Editing a minibinder against a bacterial HAD family phosphatase

The target was a bacterial phosphatase of the haloacid dehalogenase (HAD) family. The site was a surface built mostly of helices and loops, with nonpolar side chains lying among charged ones.

The target sequence: MGLAGDFQGILVDMDGVLLDTMSAHVDAWVRAGAALGLEIDEREIYRREGEKGEISARDFIKAAGMMLTKARVQTLLDTKQRYLAQLSRGMKAFPHAADLLRACQDRQLKIALVTGTSRAEWERIFPAELRPYLAATICGDDVLHGKPNPEPYMTAARLLGLQGWQCLAVENAPYGIESAKTAGCYVVGVRSYLSDEDLGQADRLVDDLAELIRLL

The starting binder, 89 residues long: SQEDIEAAAIFEGKSQARAYGRALRALNQFFALMKNPKENPDFQRLKELVKKAKNGEATEEEKKEAGILANRVGKAAVKYFFEELEKER

The predicted pose of the binder on its target:
């Protein structure tokens, strides 16, 4: 019996797991930083994936040695969002995203999406054909604390009527892995953008969704 | 942490055993966040049952009890987490 037999639910990240969207996020942050005269470390953007944008912006400003003000945080966020909107149109699901969701459904796993992205953005970019698979969706604005806090994954499990330890979680970033593990999930890390060094807290690593499907 | 890893290893060979190991690990991590593990008698009993299973001494009845306790303690822990979260609003 594969991994699916050990669980009753699966909690899946969107950016970098189902949707190939991280390059747009990275480009948007880097451009927004440059516009405000600050240099953002691209690796930190990948590592912080899933964190609330305000928190990321505050930390990027502090890391650059600039004075932390509400105006500077808001300007960075607004600028990042403006670039992201331009860069993210036409985004695609990763190969086998639909196959993964179908495989989970066939194995009677309840499916929830857990994303740091706002609900408005999720409604714009998440493919309509994938939505019927989801029993629940937790977006960034649905929680008080984002990744790496366990709240997003705890909330998703609760909406499925499950506890974290009954769930498999699929993540691509260390903050997301920490969030899911603290919620009690078994965590599969996908090497979509980061390597084993950054994903080492996951319980299992896979190269892509096809490999994950084979482990189910 | 080390106890959690060992408990999970005991249960990794079977579907039910893996669930118990995951439950214990999750509950240990969660109660560390809540700072109140010693005052939950169901949690203390669950820890005892996991130790018996680690030693090969758990009966089938005790394994079922562990599942029931893991579920009940987990529900209480989740309720506590969300109650504490509401205090921050």
């Amino acid at each position: 019996m594969g991994l699916a037999g050990d669980f009753q639910g699966i909690l899946v990240d969107m950016d970098g797991v189902l949707l190939d969207t991280m390059s747009a996020h990275v480009d948007a942050w880097v451009r927004a930083g440059a516009a405000l005269g600050l240099e953002i470390d691209e690796r930190e953007i990948y590592r912080r994936e899933g964190e609330k944008g305000e928190i990321s912006a505050r930390d990027f400003i502090k890391a650059a040695g600039m004075m932390l003000t509400k105006a500077r945080v808001q300007t960075l966020l607004d600028t990042k969002q403006r670039y992201l909107a331009q860069l993210s149109r036409g985004m695609k699901a990763f190969p086998h995203a639909a196959d993964l969701l179908r495989a989970c459904q066939d194995r009677q796993l309840k499916i929830a999406l857990v994303t740091g992205t706002s609900r408005a953005e999720w409604e714009r970019i998440f493919p309509a054909e994938l939505r019927p698979y989801l029993a629940a969706t937790i977006c960034g604005d649905d929680v008080l604390h984002g990744k790496p806090n366990p709240e997003p994954y705890m909330t998703a499990a609760r909406l499925l009527g499950l506890q974290g330890w009954q769930c498999l979680a699929v993540e691509n970033a260390p903050y997301g892995i920490e969030s899911a593990k603290t919620a009690g999930c078994y965590v599969v890390g996908v090497r979509s953008y980061l390597s084993d060094e950054d994903l080492g807290q996951a319980d299992r690593l896979v190269d892509d969704l096809a490999e994950l499907i084979r482990l189910l | 942490s080390q106890e959690d890893i060992e408990a999970a290893a005991i249960f990794e060979g079977k579907s039910q055993a893996r669930a118990y190991g995951r439950a214990l690990r999750a509950l240990n991590q969660f109660f560390a966040l809540m700072k109140n593990p010693k005052e939950n008698p169901d949690f203390q009993r669950l820890k005892e049952l996991v130790k018996k299973a680690k030693n090969g001494e758990a009966t089938e009845e005790e394994k079922k009890e562990a599942g029931i306790l893991a579920n009940r303690v987990g529900k209480a822990a989740v309720k506590y987490f969300f109650e504490e979260l509401e205090k921050e609003r």

The binder's second helix lay against target Asp6, Trp165 and Tyr186, while its fourth ran from target Gln163 past Met154 to His145. All structures and effects on binding came from computed models of the complex, not from measurement. Each trial edited the best binder so far, called the template, and was compared with it.

Trial 1 made Arg18Leu in the second helix, and predicted affinity stayed about level. The arginine had formed a salt bridge with target Asp6, whereas leucine found no lasting partner, suggesting that the bridge added little. The starting design remained the template.

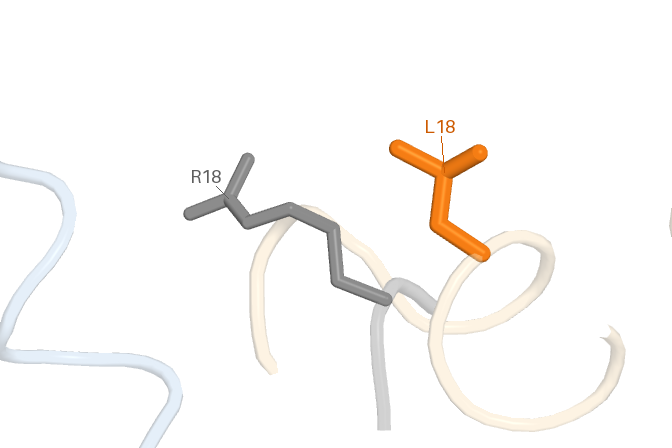
Arg18Leu, with the old binder laid onto the new pose, the old side chain gray and the new orange; target residues, blue in other close-ups, are too distant to appear. In every panel, a dashed line is a polar contact in that particular model; some don't hold up in repeat predictions, and the text doesn't count them.

Trial 2, Gln29Glu in the same helix, weakened predicted binding. Glutamine had only brushed target Lys181 and Thr182, and the variant could not be placed reliably. Since the side chains are similar in shape, the added negative charge was the likely cause.

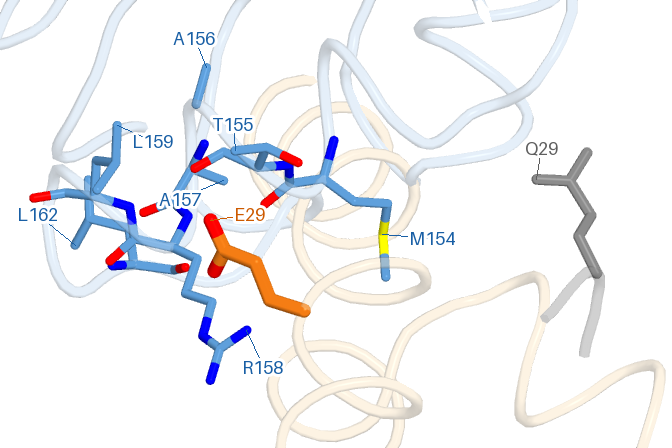
Gln29Glu laid onto the earlier pose, with target residues including Met154, Thr155 and Arg158.

Trial 3 put Arg89Gln at the binder's tail, and predicted affinity fell. The arginine had merely grazed target Leu144 and the variant's pose was uncertain, so the contacts did not explain the loss.

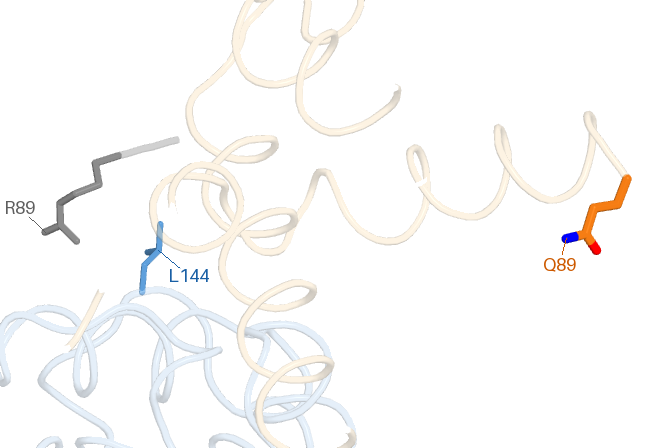
Arg89Gln laid onto the earlier pose, beside target Leu144.

In trial 4, Ala70Met in the fourth helix made predicted binding much stronger. Alanine had scarcely reached target Gln163 and Trp165, but methionine packed against the tryptophan. Its long, flexible side chain suits a broad aromatic ring, which probably outweighed the hydrogen bonds lost by binder Ser15 and Arg22. This design became the template.

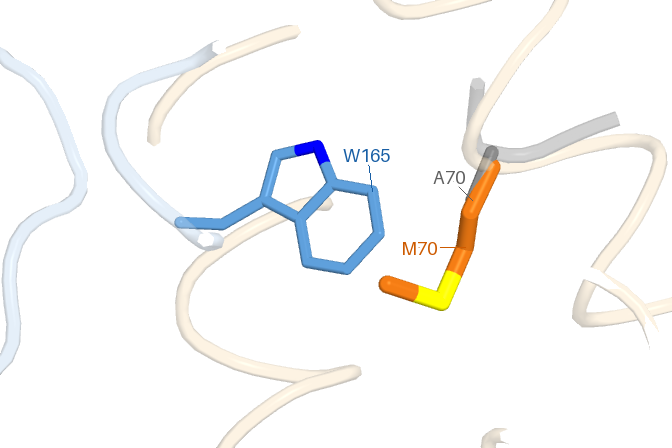
Ala70Met beside target Trp165.

Trial 5, Gly74His one turn further along, was expected to hurt. Glycine had sat lightly by target Gln163. Histidine reached target Trp165, but binder Ala26 lost its contact with that residue, so the added bulk may have disturbed the existing fit.

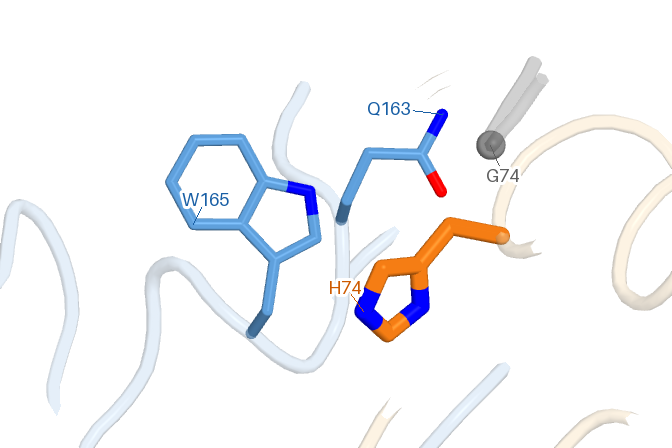
Gly74His with target Gln163 and Trp165.

Trial 6 made Phe82Leu in the fourth helix, and predicted affinity fell sharply. The ring had rested on target Met154 and Arg158, and leucine gave no dependable pose. A smaller, branched side chain presumably could not replace that flat aromatic face.

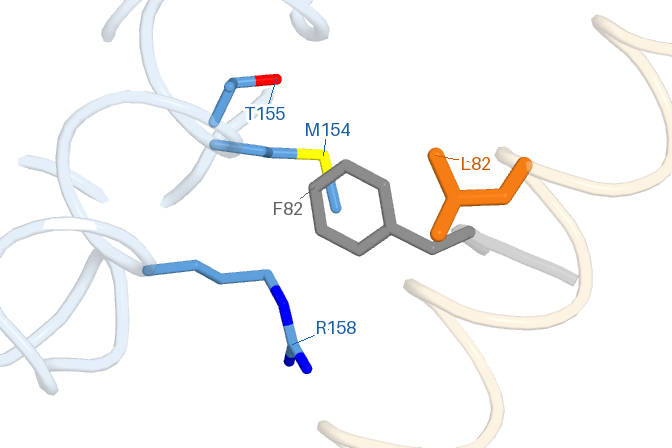
Phe82Leu with target Met154, Thr155 and Arg158.

With Glu88Gly near that helix's end, trial 7 gave much weaker predicted binding. Glutamate had lain against target Leu144 and hydrogen-bonded to target His145. Glycine kept neither contact, and its flexibility may also have frayed the helix.

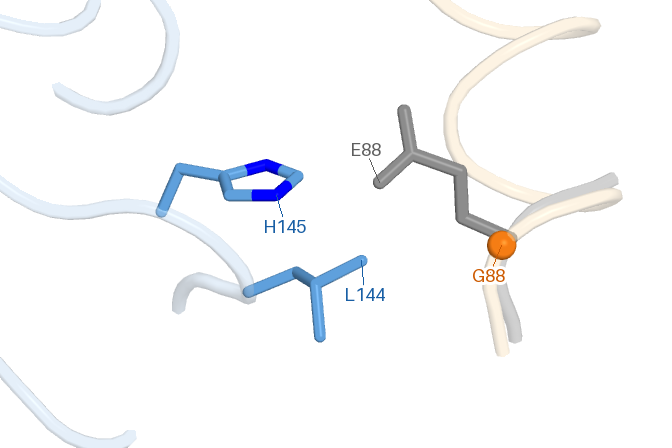
Glu88Gly with target Leu144 and His145.

Trial 8 combined Lys14Ile/Gln29Lys/Leu85Lys and was expected to hurt badly. In the template, loop residue Lys14 hydrogen-bonded to the backbone of target Gly5, and Gln29 now did so to that of target Ala183. Binder Leu85, in the fourth helix, leaned on target Leu144 and Glu151. The variant had no trustworthy pose, and no single edit could be blamed.

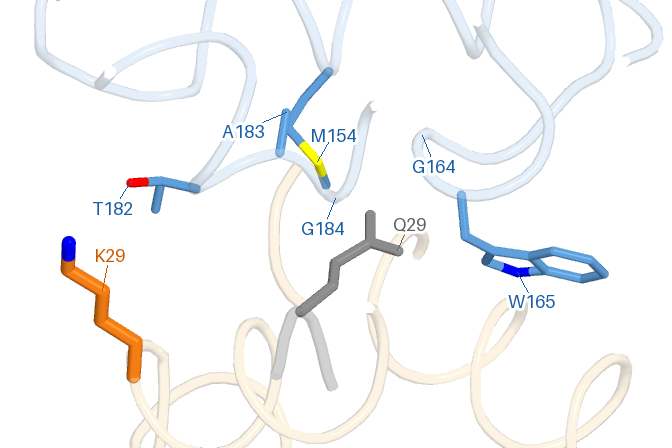
Gln29Lys laid onto the earlier pose, with target residues including Met154, Ala183 and Gly184.

Trial 9 tested Leu85Ser alone, and predicted affinity fell. Where leucine had spanned target Leu144 and Glu151, serine only skimmed the former. It was probably too short and polar to cover that surface.

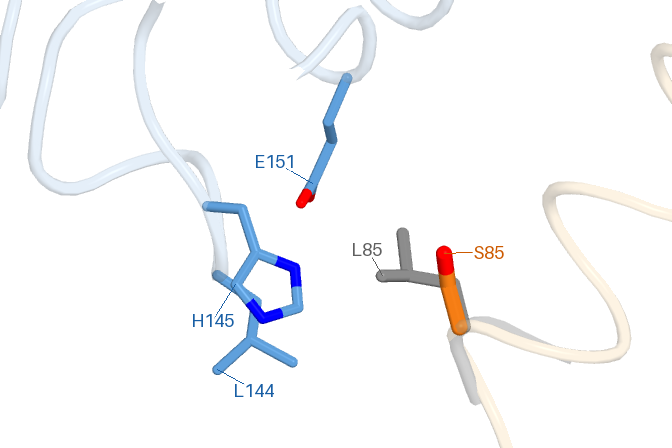
Leu85Ser with target Leu144, His145 and Glu151.

In trial 10, Arg18Lys/Leu33Ser/Phe81Trp left predicted binding far weaker. Binder Arg18 had engaged target Met1 and Asp6, second-helix Leu33 had touched target Met154, and fourth-helix Phe81 had covered target Pro150, Glu151 and Met154. No convincing pose emerged. Shrinking one side chain and enlarging another around the same methionine may have spoiled the fit, though their effects could not be separated.

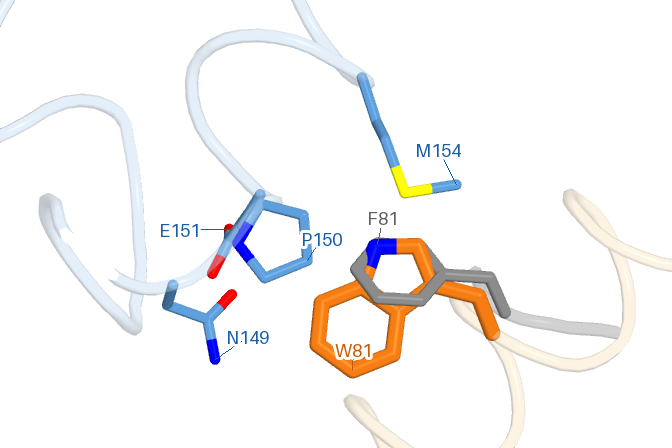
Phe81Trp with target Asn149, Pro150, Glu151 and Met154.

Trial 11 made Ile10Ser/Arg18Met/Arg25Leu, and predicted affinity fell steeply. First-helix Ile10 had packed against target Trp165, binder Arg18 had held target Met1 and Asp6, and second-helix Arg25 had stretched across target Phe7, Gly184 and Tyr186. None of the replacements kept a stable contact, and the binder shifted, plausibly because several supports went at once.

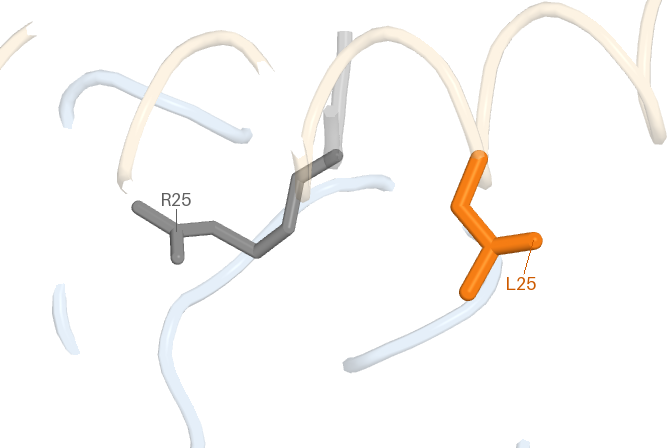
Arg25Leu, with the old binder laid onto the new pose and no target residue near enough to draw.

Trial 12, Leu33Gln, was expected to hurt greatly. Leucine's contact with target Met154 vanished and the binder moved, with its Arg25 leaving target Tyr186 and its Ala26 leaving target Trp165. This lone edit suggested that nonpolar packing here helped seat the whole second helix.

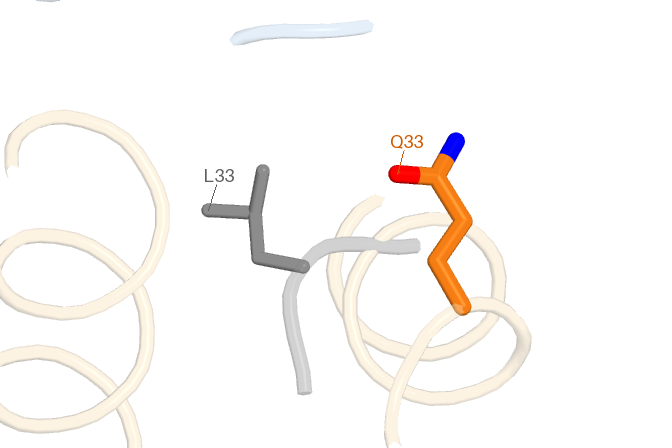
Leu33Gln, with the old binder laid onto the new pose and no target residue within drawing range.

Trial 13 made Gln29Met, and predicted affinity rose. Methionine gave up the hydrogen bond to the backbone of target Ala183 but kept the packing against target Ala183 and Gly184. A nonpolar side chain is cheaper to bury than an amide, which may explain the gain. Binder Arg25 also acquired a hydrogen bond to the backbone of target Trp165. The edit joined the template.

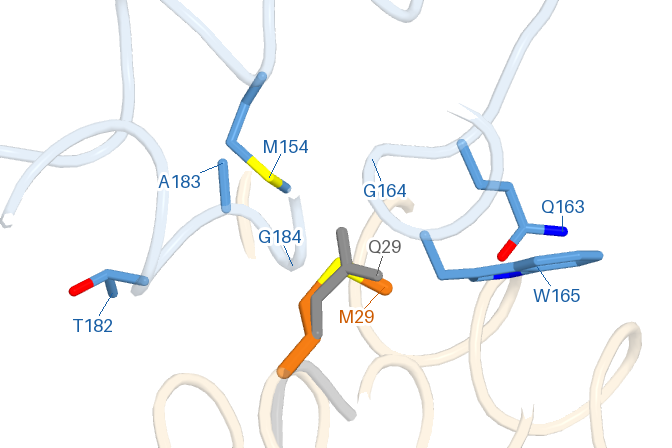
Gln29Met with target residues including Met154, Trp165, Ala183 and Gly184.

In trial 14, Arg18Gln/Arg22Met/Lys38Glu strengthened predicted binding. Binder Gln18 replaced the salt bridge to target Asp6 with a hydrogen bond and let go of target Met1. Second-helix Met22 only grazed target Trp165, where arginine had packed, and loop position 38 made no lasting contact either way. Binder Ile10 regained a contact with target Trp165 lost in the previous trial. The contacts did not reveal which edit mattered, and all three were carried forward.

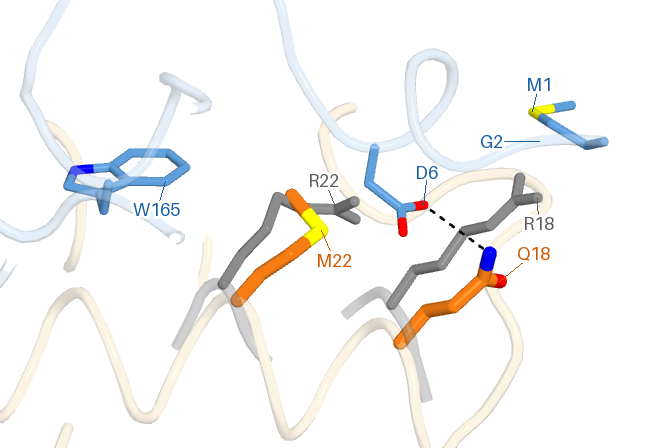
Arg18Gln/Arg22Met with target Met1, Gly2, Asp6 and Trp165.

Trial 15, Lys14His/Arg25Leu/Asn71Trp, made predicted binding much weaker. Binder Lys14 had bonded to the backbone of target Gly5, and fourth-helix Asn71 had shared a backbone hydrogen bond with target Gln163. Binder Arg25 had engaged target Phe7, Tyr186 and Trp165. The variant's placement was unreliable. Arg25Leu had now appeared in two damaging combinations, hinting at a role for the arginine without isolating it.

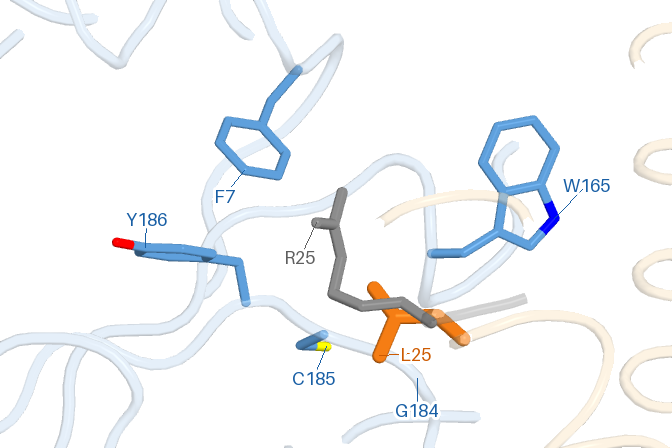
Arg25Leu laid onto the earlier pose, with target residues including Phe7, Trp165 and Tyr186.

Trial 16 made Met29Leu, and predicted affinity fell. Methionine by then touched target Met154, Ala183 and Gly184, and leucine lost the glycine. Being nonpolar was apparently not enough, and methionine's unbranched reach probably mattered too.

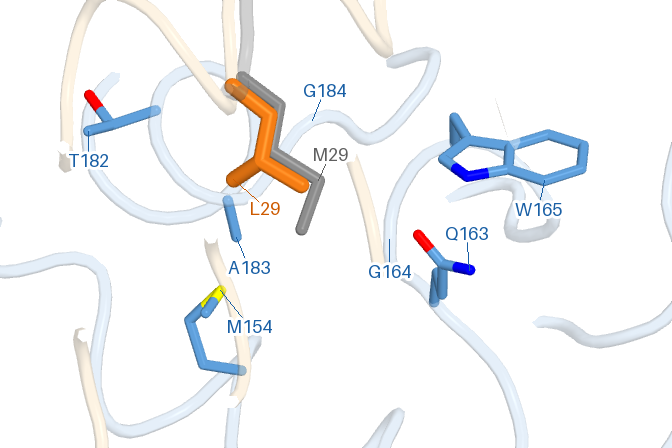
Met29Leu with target residues including Met154, Ala183 and Gly184.

Trial 17 combined Ala26Glu/Glu88Met/Arg89Phe and was expected to hurt severely. Binder Glu26 still met target Trp165, but brought a charge to it. Binder Met88 kept the packing against target Leu144 and His145 without the hydrogen bond, and binder Phe89 lost arginine's faint touch on target Glu151. Binder Arg25 also parted from target Phe7 and Trp165. Burying a charge and losing hydrogen bonds were both plausible causes.

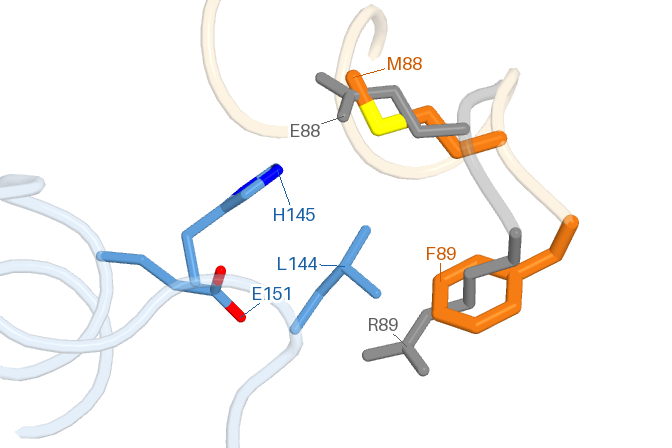
Glu88Met/Arg89Phe with target Leu144, His145 and Glu151.

In trial 18, Gln18Leu left predicted binding essentially unchanged. Leucine rested against target Asp6 where glutamine had hydrogen-bonded, again suggesting that this position did not need a polar contact. The template kept glutamine.

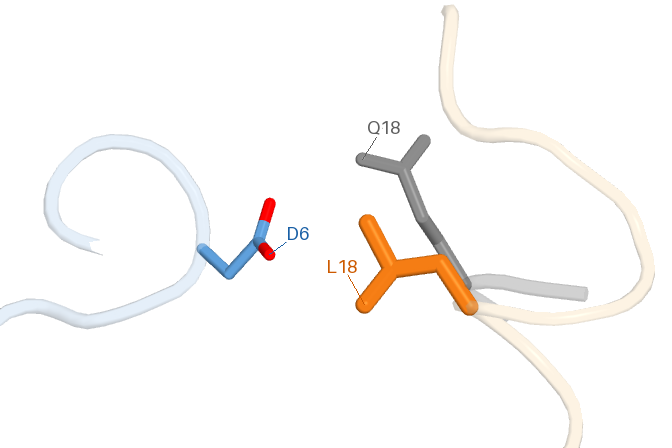
Gln18Leu beside target Asp6.

The best design was therefore that of trial 14. It carried Arg18Gln/Arg22Met/Gln29Met/Lys38Glu/Ala70Met, with a confidently modelled interface and much stronger predicted binding than the start.

Its sequence: SQEDIEAAAIFEGKSQAQAYGMALRALNMFFALMKNPEENPDFQRLKELVKKAKNGEATEEEKKEAGILMNRVGKAAVKYFFEELEKER

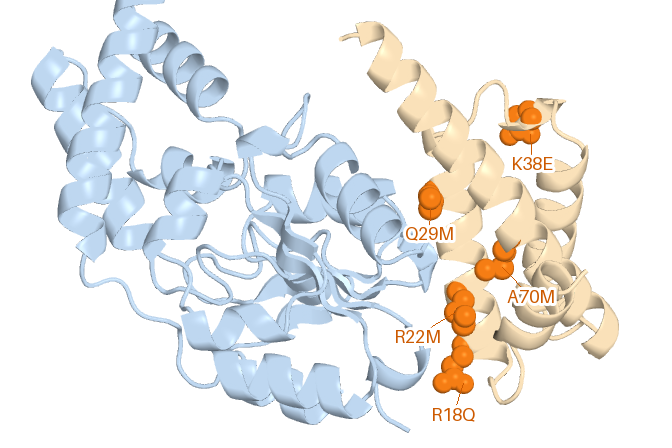
The whole final complex, with the target pale blue, the binder pale orange and the side chains that differ from the start as orange spheres.

The predictions favored a binder that covered target Trp165 and Met154 with well-fitted nonpolar side chains. On the tryptophan, that meant methionine at binder position 70, alongside Ile10, Ala26 and Phe30. Around the target's methionine, it meant an unbranched methionine at binder position 29, leucine at 33 and phenylalanine at 82, accompanied by Val78 and Phe81.

Toward the edge, they favored binder Leu85 against target Leu144, and binder Glu88 hydrogen-bonded to target His145. Binder Arg25 looked worth keeping against target Phe7 and Tyr186, though only combined edits tested it, while position 18 accepted charged, polar and nonpolar residues. The predictions argued against negative charge at binder position 29, a bulky histidine at 74, glutamine at 89, and smaller or more polar replacements for the packing residues at 33, 82 and 85.